Fitting a nanobody to an ArsR-type protein

How can a binder bury greasy side chains while satisfying the charges around them? This site, on an HTH arsR-type domain-containing protein from Bacillales, sets leucine and isoleucine among arginine, lysine and glutamate. All structures and outcomes here are computed predictions, not measurements.

Target: MELIQTMSEHFKLLGDKSRLTILALLREKELCVCDIVEILQMSQPSISQHLRKLKDAGLVSETRKKQWIYYSLNIGDKPHIQTVLEHIPSLKSKLDELENNKDRCC

Starting nanobody: EVQLVESGGGLVQPGRSLTLSCAASGFKVRWNYVGWYRQAPGKQRELVAAIFQGSIYYADSVKGRFTISRDNAKNSIYLQMNSLRPEDTALYYCARSKIANYENPDVWGQGTQVTVSS

In silico complex, binder last:
Amino acid sequence: MELIQTMSEHFKLLGDKSRLTILALLREKELCVCDIVEILQMSQPSISQHLRKLKDAGLVSETRKKQWIYYSLNIGDKPHIQTVLEHIPSLKSKLDELENNKDRCC
Amino acid sequence: EVQLVESGGGLVQPGRSLTLSCAASGFKVRWNYVGWYRQAPGKQRELVAAIFQGSIYYADSVKGRFTISRDNAKNSIYLQMNSLRPEDTALYYCARSKIANYENPDVWGQGTQVTVSS
Repeated sequence: MELIQTMSEHFKLLGDKSRLTILALLREKELCVCDIVEILQMSQPSISQHLRKLKDAGLVSETRKKQWIYYSLNIGDKPHIQTVLEHIPSLKSKLDELENNKDRCC
Repeated sequence: EVQLVESGGGLVQPGRSLTLSCAASGFKVRWNYVGWYRQAPGKQRELVAAIFQGSIYYADSVKGRFTISRDNAKNSIYLQMNSLRPEDTALYYCARSKIANYENPDVWGQGTQVTVSS
């Protein structure tokens, strides 16, 4: 019963295109908020709200590196999330575009 | 059931190489922070190398000599140990941690002994 409720809450979060895209990007490497803003071309408050929801549900973790906060996946004990993400094609090309940008904020 | 099984330890001469293997079951190494630890007699267990997604860590004492790798299809991690020294003698463990928490791994293997001696 508790597992079904937890999985249901997770799938509601994944049912948002922005949040699912954020999770898929984090498969490759940890990212800061401004990296995600640049890739998704959405406002920083919107991205921050999505990240807050993902963090509160335990799907991402924060790590401070220097003056920046980076987000990483926290799904090692969540096979249902792992399986979903394995079906999404790689987003590495979008990360490559980001890494070629010399004006990155982080 | 979650398990980690190390293999590949042995007695080797200084300057030789050895490859350790760790096979995982009950979870996927791709989605977990996994690493190699070692414990020499009379010393505390120390982190040697770790891998998580695109990030790799090495202890200073092994940089340039040891290489950690991961094979997601075999659900395994490896430690290639080159230019071995007597001070590398230890019981080597494979372990899993939750993200960013090497200080308290939650699953350990049984360990495999590496002895570097003439």

Numbering is sequential along each chain, not by antibody convention. Each candidate edits the incumbent, the best nanobody so far, in its binding loops, CDR1 to CDR3.

Problem 1. Tyr57Lys replaces a CDR2 residue with no lasting contact, and Ile99Gly removes a CDR3 side chain resting on target Leu73 and Asn74. True or false: predicted binding changes very little.

Solution. False; it improves, making this candidate the incumbent. Neither new residue holds a contact, but binder Trp31 now lies against target Glu86, and binder Tyr33 hydrogen-bonds to target Ser72. Neither edit can be credited alone.

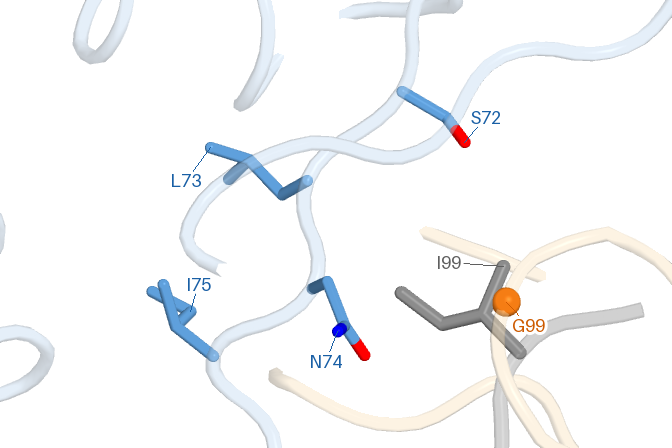
Ile99Gly, with the old side chain gray, the new residue orange, and target Ser72 to Ile75 blue. These views use one predicted model apiece and draw its polar contacts as dashes; the text goes by what most predictions agree on, which may be fewer bonds.

Problem 2. Gln53Gly removes a CDR2 side chain lying against target Arg27 and Glu28. Pick the word for predicted binding: stronger or weaker?

Solution. Much stronger, and the edit is kept. Glycine only grazes those residues, and binder Tyr33 loses its bond to target Ser72. Relief of crowding may outweigh these losses.

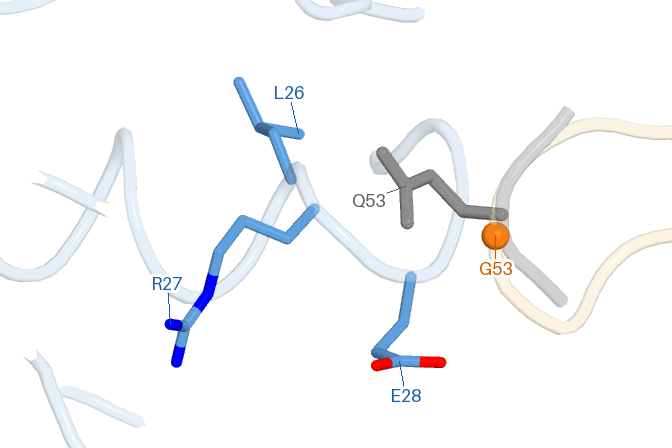
Gln53Gly beside target Leu26, Arg27 and Glu28.

Problem 3. In CDR1, Lys28 forms a salt bridge with target Glu86, while Asn32 rests on target Gly76 and hydrogen-bonds to its backbone. How do Lys28Asn and Asn32His change predicted affinity?

Solution. They lower it sharply, so the incumbent stays. No reliable pose emerges. Losing either polar contact could be responsible.

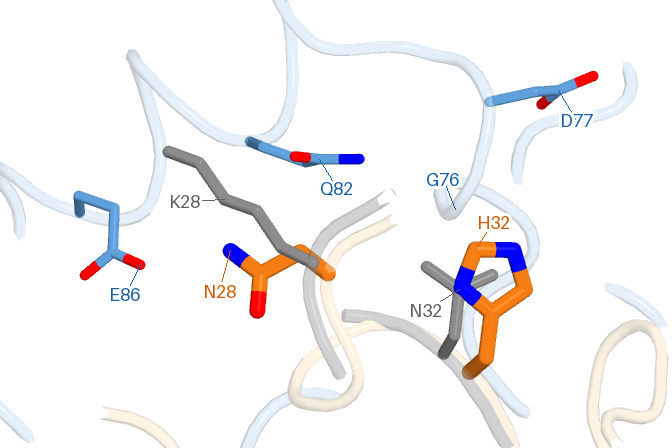
Lys28Asn and Asn32His near target Gly76 and Glu86.

Problem 4. Asn32Tyr puts an aromatic ring in place of the amide bonded to target Gly76. True or false: modelled binding hardly changes.

Solution. False; it deteriorates greatly. Tyrosine bonds to the backbone of target Gly76 and Asp77, and contacts form at target Ser72. However, hydrogen bonds from binder Trp31 to target Glu86 and binder Tyr33 to target Leu73 disappear, suggesting that the ring displaces its neighbours.

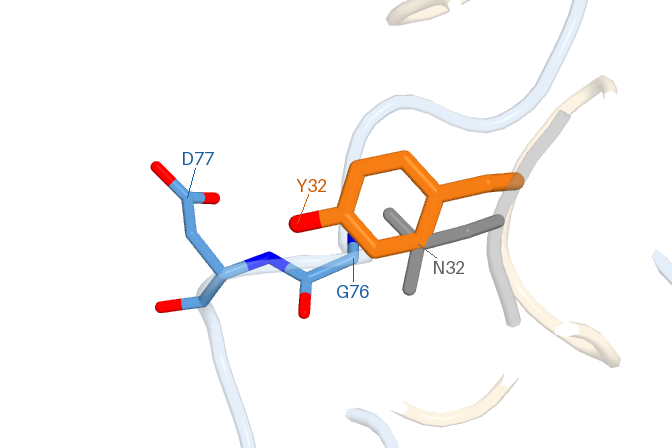
Asn32Tyr beside target Gly76 and Asp77.

Problem 5. Trp31 in CDR1 nestles among target Arg27, Leu73, Ile75, Gln82, Leu85 and Glu86, while Asn101 in CDR3 brushes target Thr63. With Trp31Gln and Asn101Gln, is predicted binding stronger or weaker?

Solution. Far weaker. The candidate cannot be placed with confidence, plausibly because glutamine lacks tryptophan's broad hydrophobic face, though the edits are not separated here.

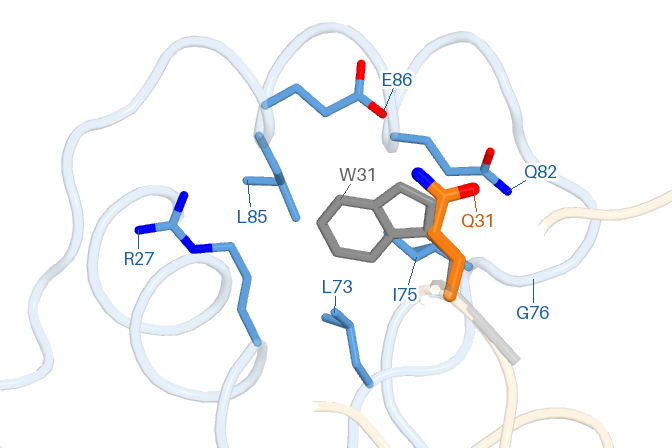
Trp31Gln, laid onto the earlier design's pose, among target Arg27, Leu73, Ile75 and Glu86.

Problem 6. Gly53Leu adds a branched side chain where glycine grazes target Arg27 and Glu28. How does it change expected affinity?

Solution. It lowers it greatly. Leucine meets target Arg27 and Leu73, but binder Trp31 loses target Leu85, and binder Tyr33 loses its bond to the target Leu73 backbone. The added bulk may act as a wedge.

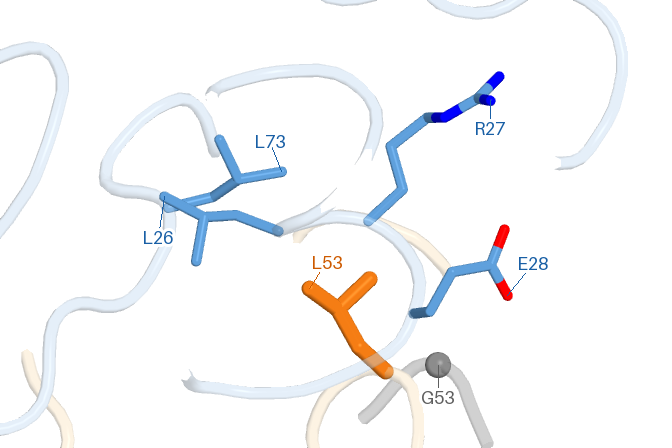
Gly53Leu beside target Arg27, Glu28 and Leu73.

Problem 7. Trp31Tyr exchanges the ring that nestles against the target and bonds to its Glu86 for another aromatic. True or false: computed binding stays much the same.

Solution. False; it falls steeply. Tyrosine still touches target Arg27, Ile75, Gln82 and Glu86, but loses Leu73, Leu85 and the hydrogen bond. Binder Arg30 also nears the like-charged target Arg27. Tryptophan's larger ring and its NH probably both matter.

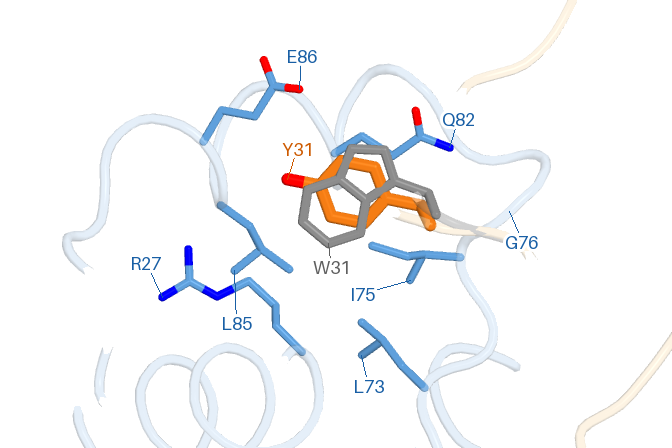
Trp31Tyr among target Arg27, Leu73, Leu85 and Glu86.

Problem 8. Gly53Leu returns beside target Arg27 and Glu28, joined by Ala100Phe in CDR3, where alanine skims target Glu30 and Ser72. Is predicted binding stronger or weaker?

Solution. Much weaker. Leucine again meets target Arg27 and Leu73, and phenylalanine reaches target Ser61 and Glu62. The pose shifts and binder Tyr33 loses its bond to target Leu73, consistent with crowding.

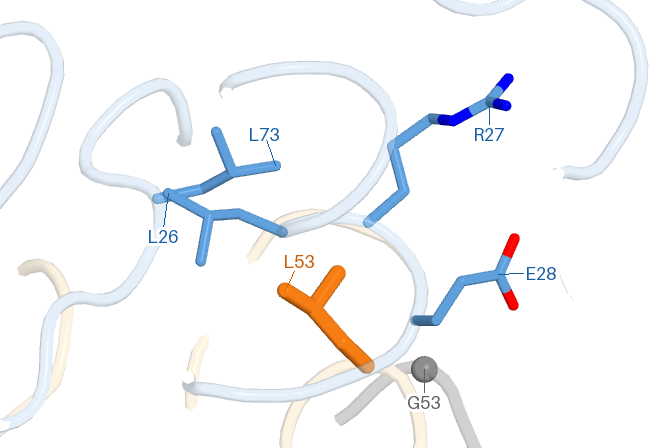
Gly53Leu near target Leu26, Arg27, Glu28 and Leu73.

Problem 9. Gly54 in CDR2 hydrogen-bonds through its backbone to target Glu28. How does Gly54Lys change predicted affinity?

Solution. It leaves it about unchanged, so the incumbent stays. Lysine keeps those bonds, leans on Glu28 and forms a salt bridge with target Asp96. The cost of ordering and desolvating lysine may cancel the gain.

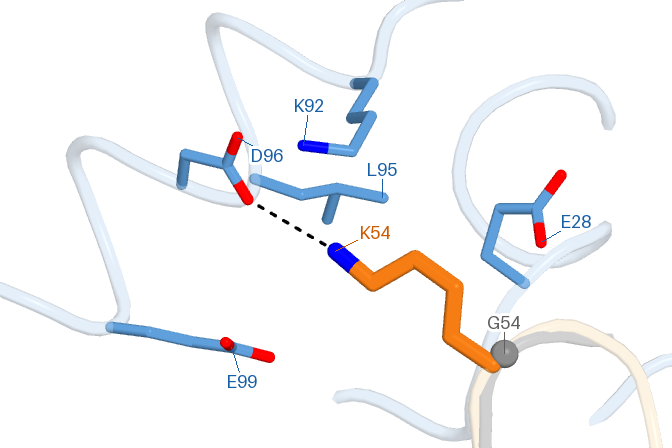
Gly54Lys near target Glu28 and Asp96.

Problem 10. Arg30Glu reverses a CDR1 charge in faint contact with target Arg27 and Glu28. True or false: modelled binding changes very little.

Solution. False; it deteriorates. Glutamate forms a salt bridge with target Arg27 but also approaches target Glu86, whose repulsion may outweigh the attraction.

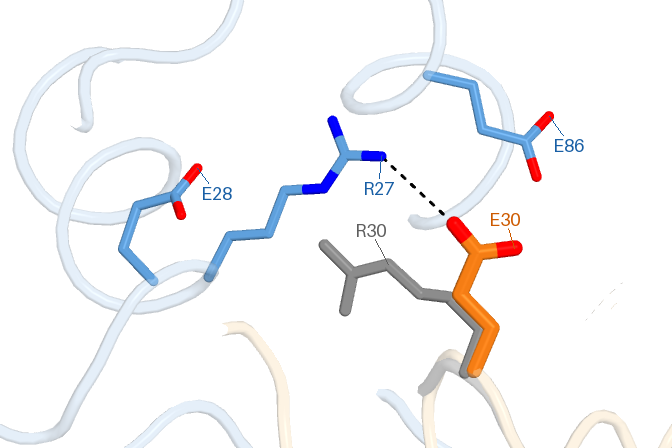
Arg30Glu near target Arg27, Glu28 and Glu86.

Problem 11. Ala100Asn places an amide where alanine skims target Glu30 and Ser72. Pick the word for expected binding: stronger or weaker?

Solution. Far weaker. Asparagine hydrogen-bonds to target Thr63 and Ser72 and rests against the latter, so the contacts do not explain the loss.

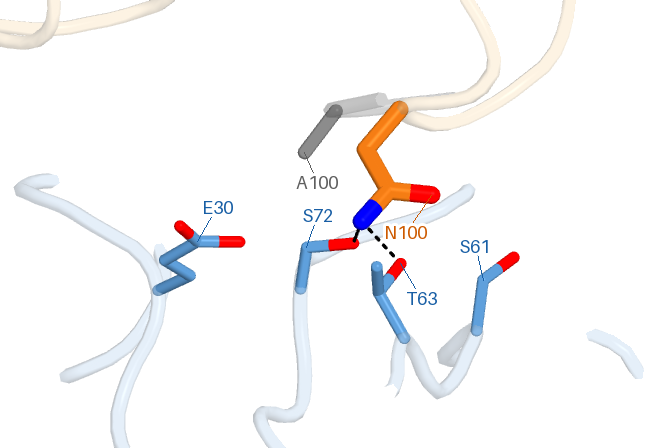
Ala100Asn beside target Thr63 and Ser72.

Problem 12. Trp31Gln replaces the ring lodged by target Ile75 and Glu86, while Ser55Thr alters a CDR2 residue lying against target Lys29. How does predicted affinity change?

Solution. It drops sharply, with no dependable pose. Losing tryptophan is the likely cause, given Trp31Tyr, but threonine's share is unknown.

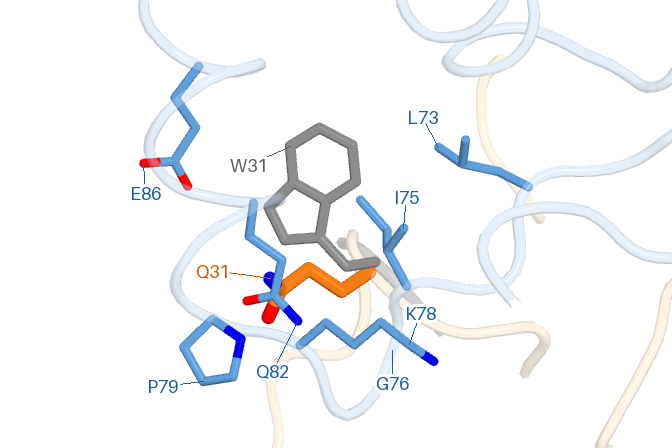
Trp31Gln, overlaid on the earlier design's pose, near target Ile75, Gln82 and Glu86.

Problem 13. Asn32Gln lengthens the side chain bonded to target Gly76 by one carbon. True or false: computed binding barely moves.

Solution. False; it deteriorates greatly, and the pose is uncertain. A backbone partner has little freedom to adjust, so asparagine's exact reach may matter.

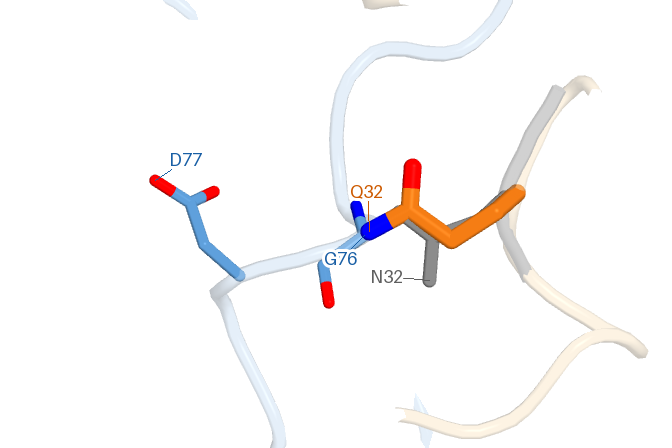
Asn32Gln beside target Gly76 and Asp77.

Problem 14. Gly53Arg replaces the glycine grazing target Arg27 and Glu28, and Ser55Asn the serine against target Lys29. Is predicted binding stronger or weaker?

Solution. Weaker. Arginine lies against target Arg27, while asparagine keeps target Lys29 and bonds to the target Glu28 backbone. Binder Arg30 takes over the target Glu86 salt bridge from binder Lys28, and CDR3 gains hydrogen bonds. However, binder Tyr33 and Gly54 lose bonds to the target backbone, perhaps again through crowding at position 53.

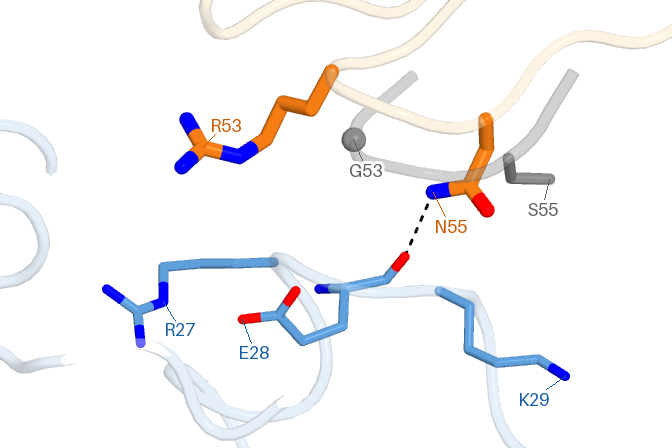
Gly53Arg and Ser55Asn beside target Arg27, Glu28 and Lys29.

Problem 15. Gly54Ser adds a small hydroxyl side chain where the binder backbone bonds to target Glu28. How does it change expected affinity?

Solution. It raises it, giving a new incumbent. Serine keeps the backbone pairing and bonds to both the backbone and side chain of target Glu28. A short side chain probably reinforces this contact at little cost in mobility.

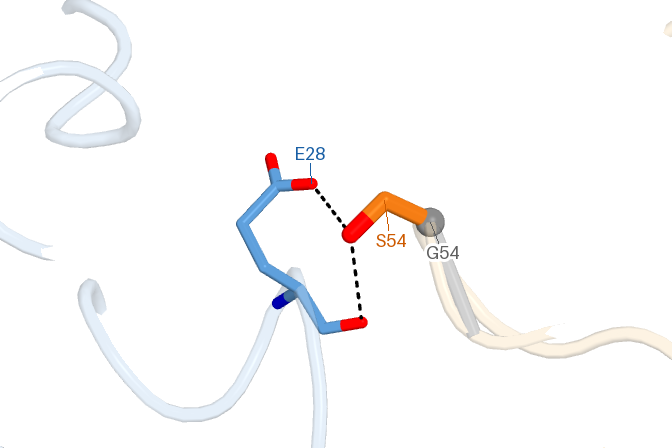
Gly54Ser beside target Glu28.

Problem 16. Gly99Thr and Asn101Gln alter CDR3 residues with no lasting target contact in the incumbent. True or false: predicted binding changes very little.

Solution. False; it improves, and both edits are kept. Threonine holds no contact, but glutamine bonds to target Glu30 and rests on target Thr63. Binder Ser55 also pairs backbones with target Glu28. Glutamine's longer reach may help, though neither edit is tested alone.

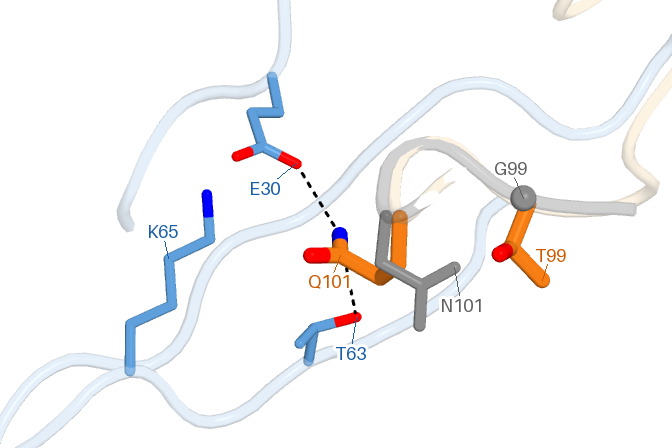
Gly99Thr and Asn101Gln near target Glu30, Thr63 and Lys65.

This last candidate is the best overall, with a confidently modelled interface and far better predicted binding than the start. Its net edits are Gln53Gly, Gly54Ser, Tyr57Lys, Ile99Thr and Asn101Gln.

Final nanobody: EVQLVESGGGLVQPGRSLTLSCAASGFKVRWNYVGWYRQAPGKQRELVAAIFGSSIKYADSVKGRFTISRDNAKNSIYLQMNSLRPEDTALYYCARSKTAQYENPDVWGQGTQVTVSS

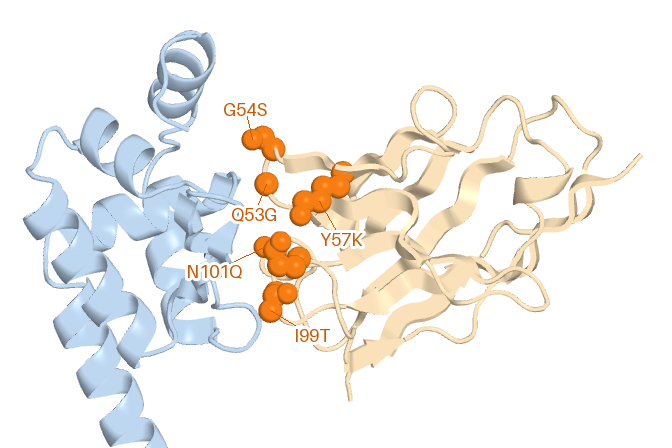
The final complex, with the target pale blue, the binder pale orange, and side chains that differ from the start as orange spheres.

The predictions favor a binder anchored by tryptophan at 31, covering target Leu73, Ile75 and Leu85 and bonding to Glu86, with asparagine at 32 meeting the target Gly76 backbone. The favored design also has Lys28 paired with target Glu86, and Tyr33 and Phe52 against target Leu73, though none of these is tested alone. In CDR2, the predictions prefer glycine at 53 and serine at 54, apparently letting the loop settle against target Glu28. In CDR3, they prefer alanine at 100, with threonine at 99 and glutamine at 101 taken together.

They argue against replacing binder Trp31 or Asn32, adding bulk at 53 or 100, or placing a negative charge at 30. Extra contacts alone do not ensure better predicted binding, especially when existing hydrogen bonds to the target backbone are lost.